Biochemist: The target is the sulfur carrier subunit of molybdopterin synthase from Gammaproteobacteria, and the binder is an antibody Fv.

Target sequence: MACIKFFASLREQLKCAEMEIHIPSNADVTWLIEHLVSQHSDWQEALQRKDLLVAVNQTLCSKQAPISNTDEIALFPPVTGG

Starting design: VH: QVQLVQSGAEVKKPGSSVKVSCKASGGSSNDLGVSWVRQAPGQGLEWMGWIIPVIDVPNYAQKFQGRVIITADESSNTAYMELNSLKSEDTAVYYCAKGDESLYDEEDDDYNTGFAIWGQGTMVTVSS VL: DIVLTQTPLSLPVSLGDQASISCRSSQSLVNSNGNTLLHWYLQKPGQSPKLLIYKASNRASGVPDRFSGSGSGTDFTLKISRVEAEDLGVYFCSQDVYYDSITFGAGTKLELK

This is the structural model for those sequences.
Amino acid sequence: MACIKFFASLREQLKCAEMEIHIPSNADVTWLIEHLVSQHSDWQEALQRKDLLVAVNQTLCSKQAPISNTDEIALFPPVTGG
Amino acid sequence: QVQLVQSGAEVKKPGSSVKVSCKASGGSSNDLGVSWVRQAPGQGLEWMGWIIPVIDVPNYAQKFQGRVIITADESSNTAYMELNSLKSEDTAVYYCAKGDESLYDEEDDDYNTGFAIWGQGTMVTVSS
Amino acid sequence: DIVLTQTPLSLPVSLGDQASISCRSSQSLVNSNGNTLLHWYLQKPGQSPKLLIYKASNRASGVPDRFSGSGSGTDFTLKISRVEAEDLGVYFCSQDVYYDSITFGAGTKLELK
Repeated sequence: MACIKFFASLREQLKCAEMEIHIPSNADVTWLIEHLVSQHSDWQEALQRKDLLVAVNQTLCSKQAPISNTDEIALFPPVTGG
Repeated sequence: QVQLVQSGAEVKKPGSSVKVSCKASGGSSNDLGVSWVRQAPGQGLEWMGWIIPVIDVPNYAQKFQGRVIITADESSNTAYMELNSLKSEDTAVYYCAKGDESLYDEEDDDYNTGFAIWGQGTMVTVSS
Repeated sequence: DIVLTQTPLSLPVSLGDQASISCRSSQSLVNSNGNTLLHWYLQKPGQSPKLLIYKASNRASGVPDRFSGSGSGTDFTLKISRVEAEDLGVYFCSQDVYYDSITFGAGTKLELK
């Protein structure tokens, strides 16, 4: 199962710091976001913002990045501060 | 009040490396990015990259990809920037900088409020 | 990368003058959340940059109300209603629309005639 972590304002908005999710074959970050929203309809506003940042295994990447059950996936709002 | 304190000035030879530290104090959040920005004498500001300390996720400006290593030690609230293969053109003041959480507005839900907090700068001189 | 073009590069003034500095972007600075990610800094000689204006028009803490920022999309202006001696230095605009490319304008030096 992949480890999903939520940071900054996401952690407070979702009332969730982390969770584990089973990742099907050929899934990407877009699938993960859609899956999370399907399981938690009250998370839609927080997770479907276009400027959401994603890291897979400590590397920032696009929502088209492939994911697997061995991954650590971090989600956060824009946090450059710059 | 958050403060960023950087390590002291350095004089380096071409081909060597430098590592500059940036220690945050005053209750800084490790969820916000720490950026490194340099300024050659008499020149403008050039962003080098940033790191999110709590998850140790760096990102680099394309110009510095392969030469810069940005790291963080969450336990000491310290970020580091290492620049390798130094050339005379790398002579500059190196700043760390970050946003100020007090400027965050829940309505906007956007931490990109500019660099409100800057270190004092570290002069790195590269000369033979 | 988003290119920011500042004009003028040098702005000679007398104390008490109104000053106006332009920053033009090669593309829109409105992010997907509708925020305009254009910021202004002042750097005095021998000092670190200081944030003046964030998100185009918001004054940072402690910044006098003689400073105002305006504009949207690609064209931005910083105005100083009455220049004081402490306002002299180099002004930079910056943008952080994308996490992997933060850029600065080349700077505008505000200096006495």

Where does the antibody sit?

Structural biologist: Along the target's C-terminal tail, P77 to G82, and the surfaces beside it: F7 to Q13, the charged R49 to D51 loop, and strand and loop residues including L53, L60 and F76. Antibody residues carry HC or LC for heavy or light chain, numbered sequentially along each; unprefixed residues are the target's. Every structure and outcome here is a computed prediction, with no binding measured.

Biochemist: What does the first step, HC D109I in CDR-H3, do?

Structural biologist: It ranks lower than the start. The aspartate hydrogen-bonds to S9 and Q13 and forms a salt bridge with R49. Isoleucine's side chain can do neither, though the mutant cannot be placed reliably enough to read its contacts.

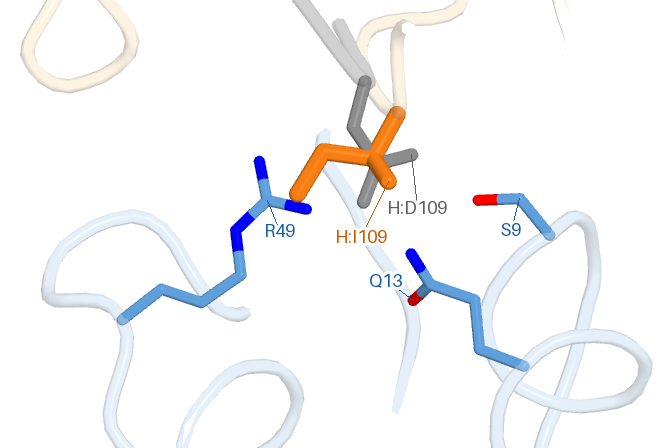
HC D109I beside target S9, Q13 and R49, with the old side chain gray, the new one orange and target residues blue. Each close-up shows one of several predicted models, with close polar atoms joined by dashes; the text follows the consensus of the predictions, so the two can differ.

Biochemist: And HC D56N, in CDR-H2?

Structural biologist: That ranks far higher and becomes the running best. Both side chains only graze Q58, so local contact doesn't explain it. Elsewhere, HC W50 gains a hydrogen bond to T80, HC I52 meets T80, and LC Y41 bonds to the G82 backbone, while a few contacts go, including HC I55's backbone bond to Q58. A better-seated tail may be the benefit.

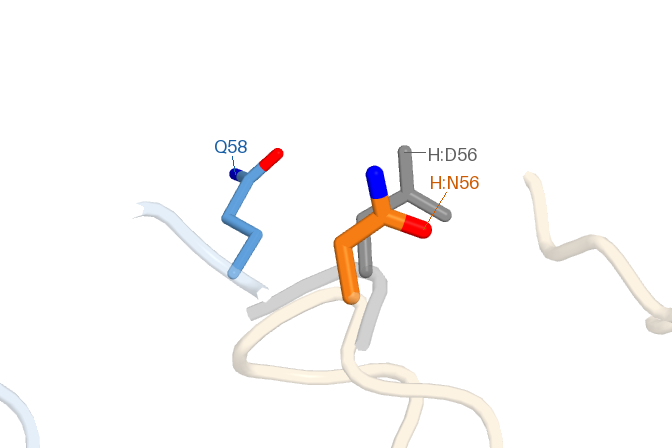
HC D56N with target Q58.

Biochemist: With that kept, how does LC N33Y in CDR-L1 fare?

Structural biologist: Far below the running best. The asparagine hydrogen-bonds to D51. A bulky ring may fit poorly against that charged loop, but the mutant's placement is too uncertain to tell.

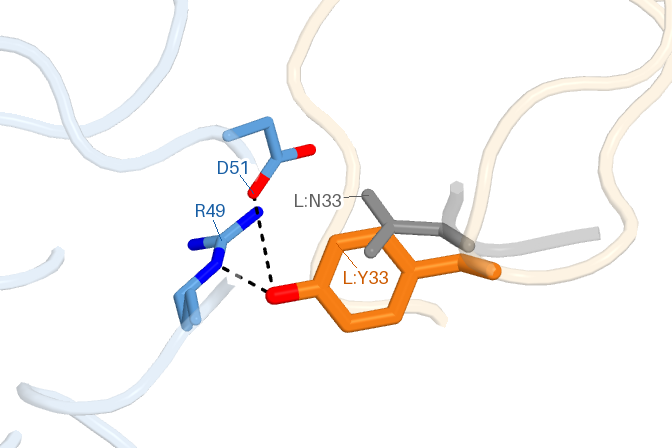
LC N33Y near target R49 and D51.

Biochemist: What about HC D109Q?

Structural biologist: It ranks far lower. Glutamine keeps the Q13 hydrogen bond and the backbone bond to R49, but loses the S9 bond and the salt bridge. The newly gained T80 and G82 contacts vanish too. Its extra length may unsettle the loop.

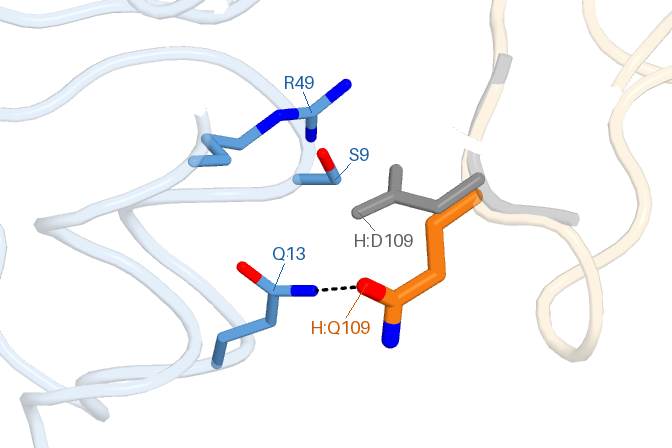
HC D109Q with target S9, Q13 and R49.

Biochemist: Next is LC Y99F, in CDR-L3.

Structural biologist: This scores far below the running best. Either ring lies against hydrophobic L53 and L60, yet HC W50's bond and HC I52's contact with T80 are lost. The hydroxyl seems to matter, for reasons the direct contacts don't show.

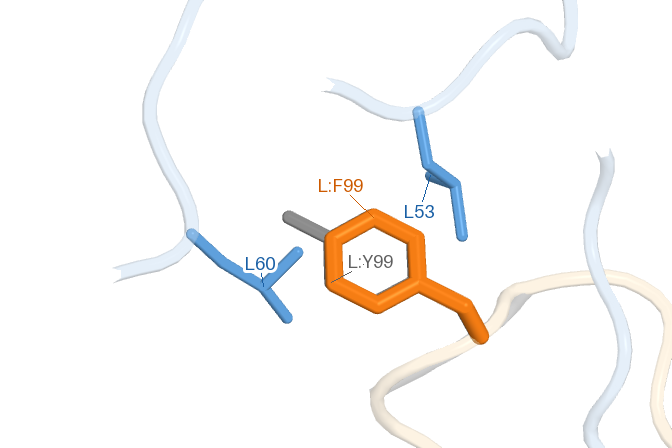
LC Y99F against target L53 and L60.

Biochemist: And LC S32R, in CDR-L1?

Structural biologist: It ranks far lower. Arginine rests against K50 as serine does, but the same two T80 contacts disappear. A long, positive side chain beside a lysine plausibly disturbs the fit.

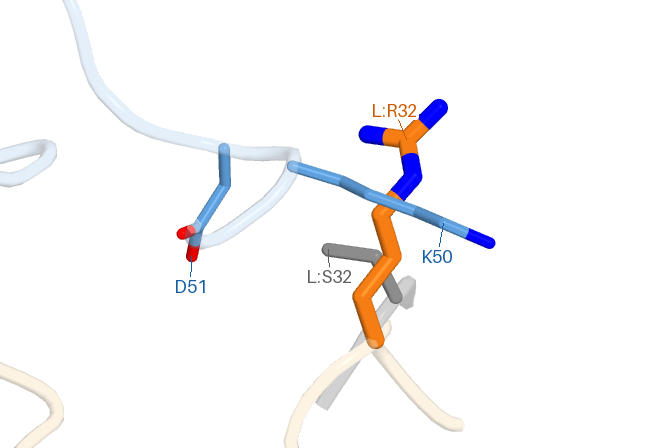
LC S32R near target K50 and D51.

Biochemist: What happens with HC D109G?

Structural biologist: The design scores far below the running best. Glycine makes no lasting contact, giving up S9, Q13 and R49, and the hold on T80 loosens. Added flexibility in the loop may compound that.

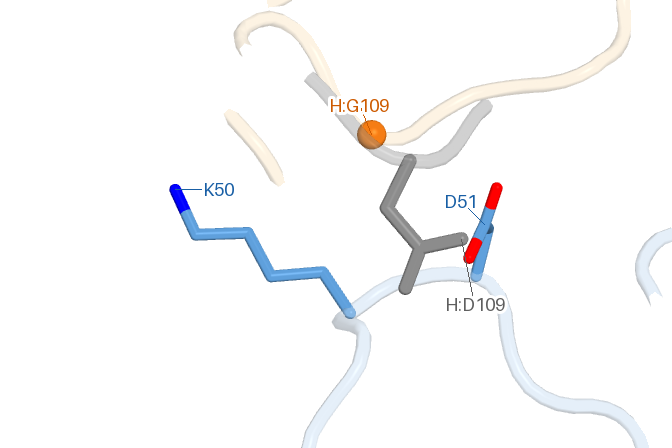
HC D109G with target K50 and D51, the old binder laid onto the new pose.

Biochemist: How about HC D31E, in CDR-H1?

Structural biologist: It ranks higher and is the new running best. Like aspartate, glutamate touches A8, hydrogen-bonds to its backbone and forms a salt bridge with R11. The extra methylene may allow easier geometry, though the unchanged contacts can't confirm that.

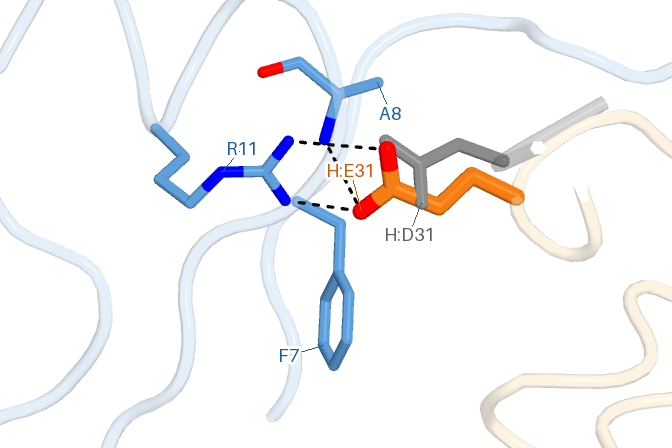
HC D31E with target F7, A8 and R11.

Biochemist: On that design, what does HC G99A in CDR-H3 do?

Structural biologist: It ranks about level, so it isn't kept. Glycine has no consistent contact; the added methyl brushes G81, and HC F115 gains a backbone bond to G82. There seems to be room, but no reward.

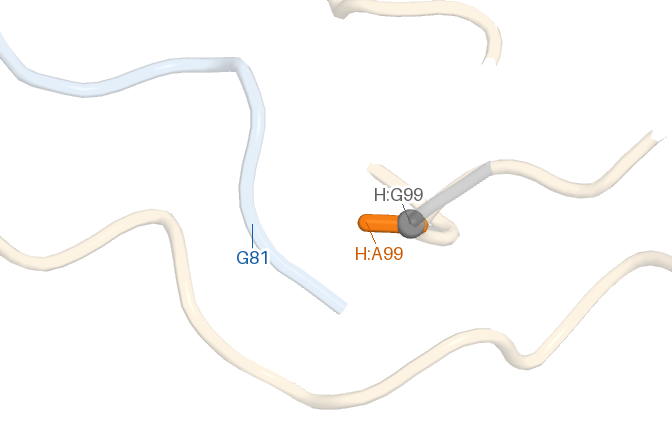
HC G99A beside target G81.

Biochemist: And LC N33Y in this newer background?

Structural biologist: It scores below the running best. Tyrosine leans on R49 in place of asparagine's bond to D51, and HC W50 loses its T80 bond. The ring apparently shifts the interface unfavorably.

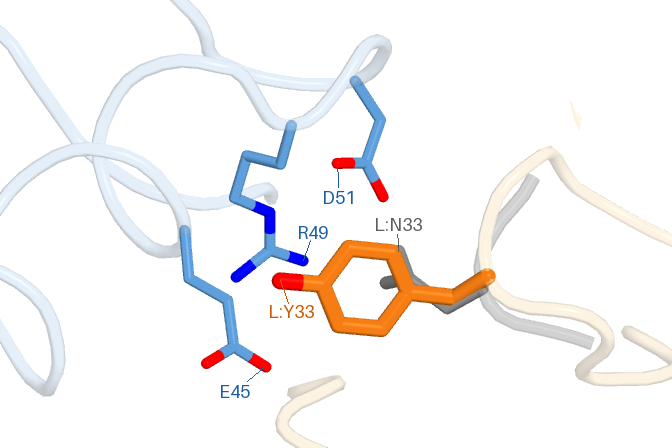
LC N33Y with target E45, R49 and D51.

Biochemist: What about LC S32D next door?

Structural biologist: The ranking hardly moves, and serine stays. Aspartate also rests against K50, without forming a salt bridge. Its tolerance suggests that arginine's trouble here is its size or positive charge.

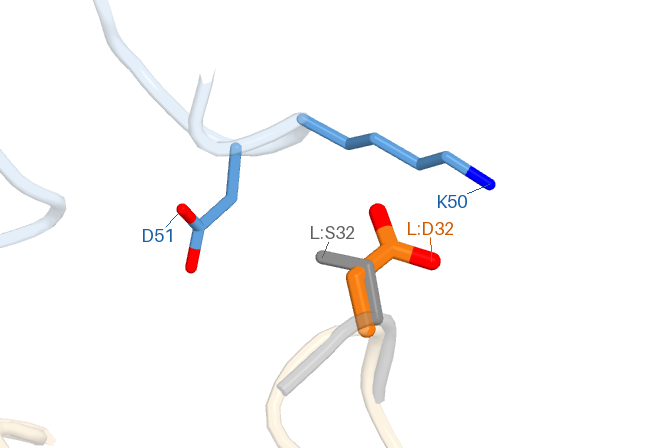
LC S32D near target K50 and D51.

Biochemist: Then LC I102L, in CDR-L3?

Structural biologist: It scores about the same and isn't adopted. Isoleucine skims T80, G81 and G82, and leucine skims T80 and G82. Such light contact probably cares little about branching.

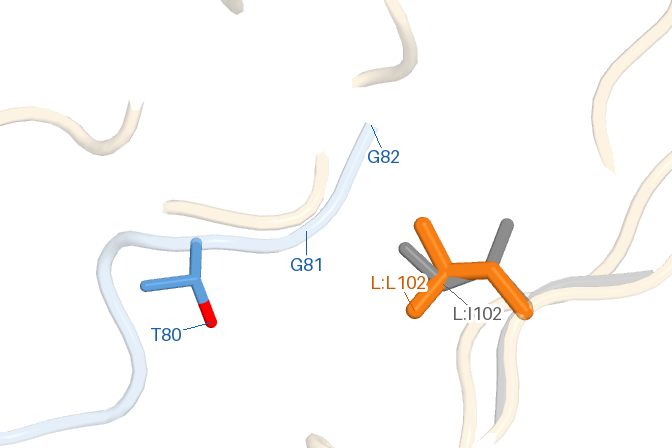
LC I102L beside target T80, G81 and G82.

Biochemist: How does HC F115S in CDR-H3 come out?

Structural biologist: Far below the running best. The ring lies against G81 and G82. Serine instead hydrogen-bonds to the G82 backbone, and HC N112 gains bonds to T80, but HC W50 and HC I52 lose contacts. Glycines leave the backbone exposed, so a broad, flat ring likely serves better than extra hydrogen bonds.

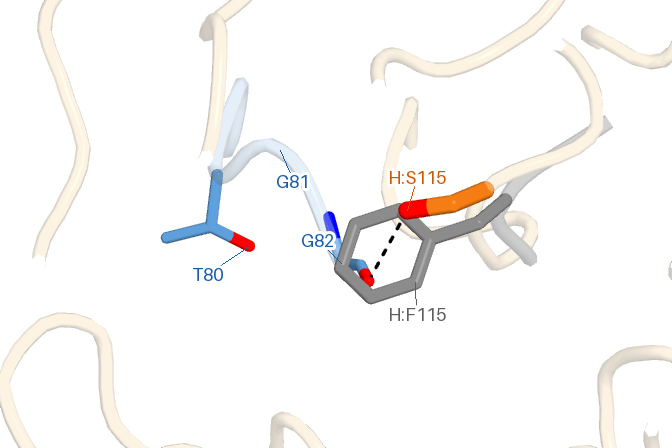
HC F115S with target T80, G81 and G82.

Biochemist: And HC P58A, in CDR-H2?

Structural biologist: This step ranks higher and becomes the running best. Proline only grazes the target's Q58, and alanine has no stable contact. But HC N56 now nestles against Q58 and hydrogen-bonds to it, while HC V57 leaves A55. Removing proline's backbone constraint may let the loop settle.

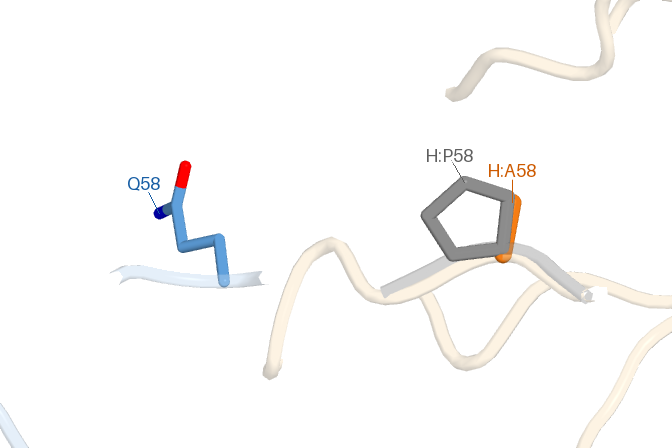
HC P58A near target Q58.

Biochemist: From there, what does HC Y111N in CDR-H3 do?

Structural biologist: It ranks far lower. Tyrosine touches A8, S9, P77 and V79 and hydrogen-bonds to the S9 backbone. Asparagine merely brushes S9 and G82, and other contacts with S9 and T80 go as well. It seems too small to span the space between that segment and the tail.

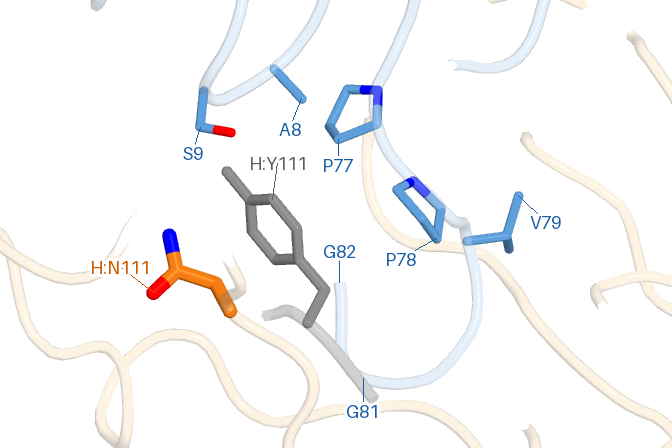
HC Y111N with target A8, S9, P77, P78, V79, G81 and G82.

Biochemist: What about LC N33R?

Structural biologist: It scores level with the running best, so asparagine remains. Arginine trades the D51 hydrogen bond for contact with D51 and R49, despite the latter's like charge. That bond therefore looks dispensable, and tyrosine's problem may be its rigid bulk.

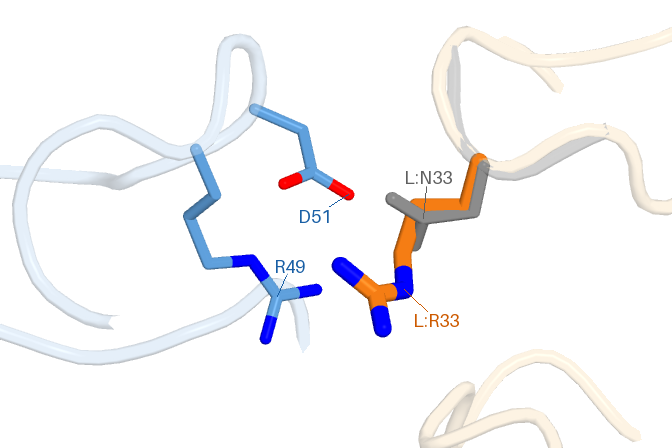
LC N33R with target R49 and D51.

Biochemist: And HC D109N?

Structural biologist: It ranks about the same and isn't carried forward. Asparagine keeps the Q13 bond and the backbone bond to R49, losing the S9 bond and the salt bridge, but HC D110 now pairs with R49. Glutamine makes the same direct contacts and ranks far lower, albeit in an earlier background. So a short polar side chain may matter more than charge when a neighbor supplies it.

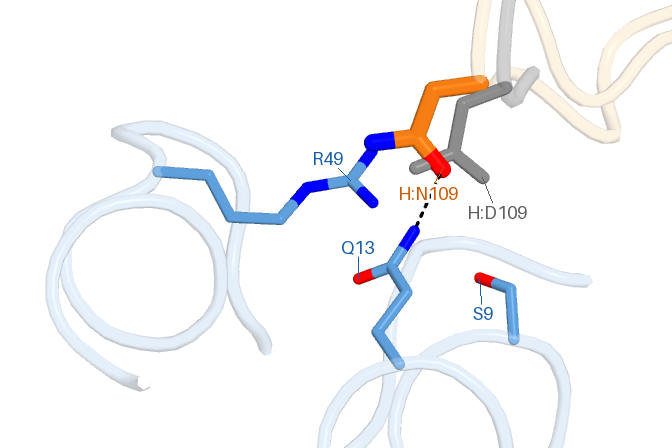
HC D109N with target S9, Q13 and R49.

Biochemist: Which design is best overall?

Structural biologist: The one with the mutations HC D31E, HC D56N and HC P58A. It ranks far higher than the start, and its interface is predicted with confidence.

Final design: VH: QVQLVQSGAEVKKPGSSVKVSCKASGGSSNELGVSWVRQAPGQGLEWMGWIIPVINVANYAQKFQGRVIITADESSNTAYMELNSLKSEDTAVYYCAKGDESLYDEEDDDYNTGFAIWGQGTMVTVSS VL: DIVLTQTPLSLPVSLGDQASISCRSSQSLVNSNGNTLLHWYLQKPGQSPKLLIYKASNRASGVPDRFSGSGSGTDFTLKISRVEAEDLGVYFCSQDVYYDSITFGAGTKLELK

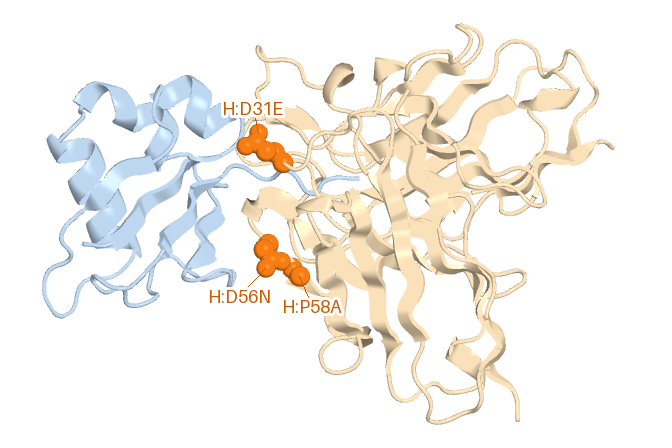
The whole final complex, with the target pale blue, the binder pale orange and side chains that differ from the start as orange spheres.

Biochemist: So what does this target want from a binder?

Structural biologist: The predictions favor a well-held tail: aromatic HC Y111 against P77 and V79, HC F115 against the terminal glycines, and HC W50 hydrogen-bonded to T80, a bond that most lower-ranking designs lose. Hydrophobic HC I52, HC V54 and HC I55 cover F7 and F76, though no step varies them, and LC Y99, hydroxyl included, suits L53 and L60.

Around that core, they favor glutamate at HC 31 for R11, asparagine at HC 56 with alanine at HC 58 near the target's Q58, and aspartate or asparagine at HC 109, with an acid within reach of R49. They disfavor small polar replacements for HC Y111 or HC F115, phenylalanine at LC 99, arginine at LC 32, tyrosine at LC 33, and isoleucine, glutamine or glycine at HC 109.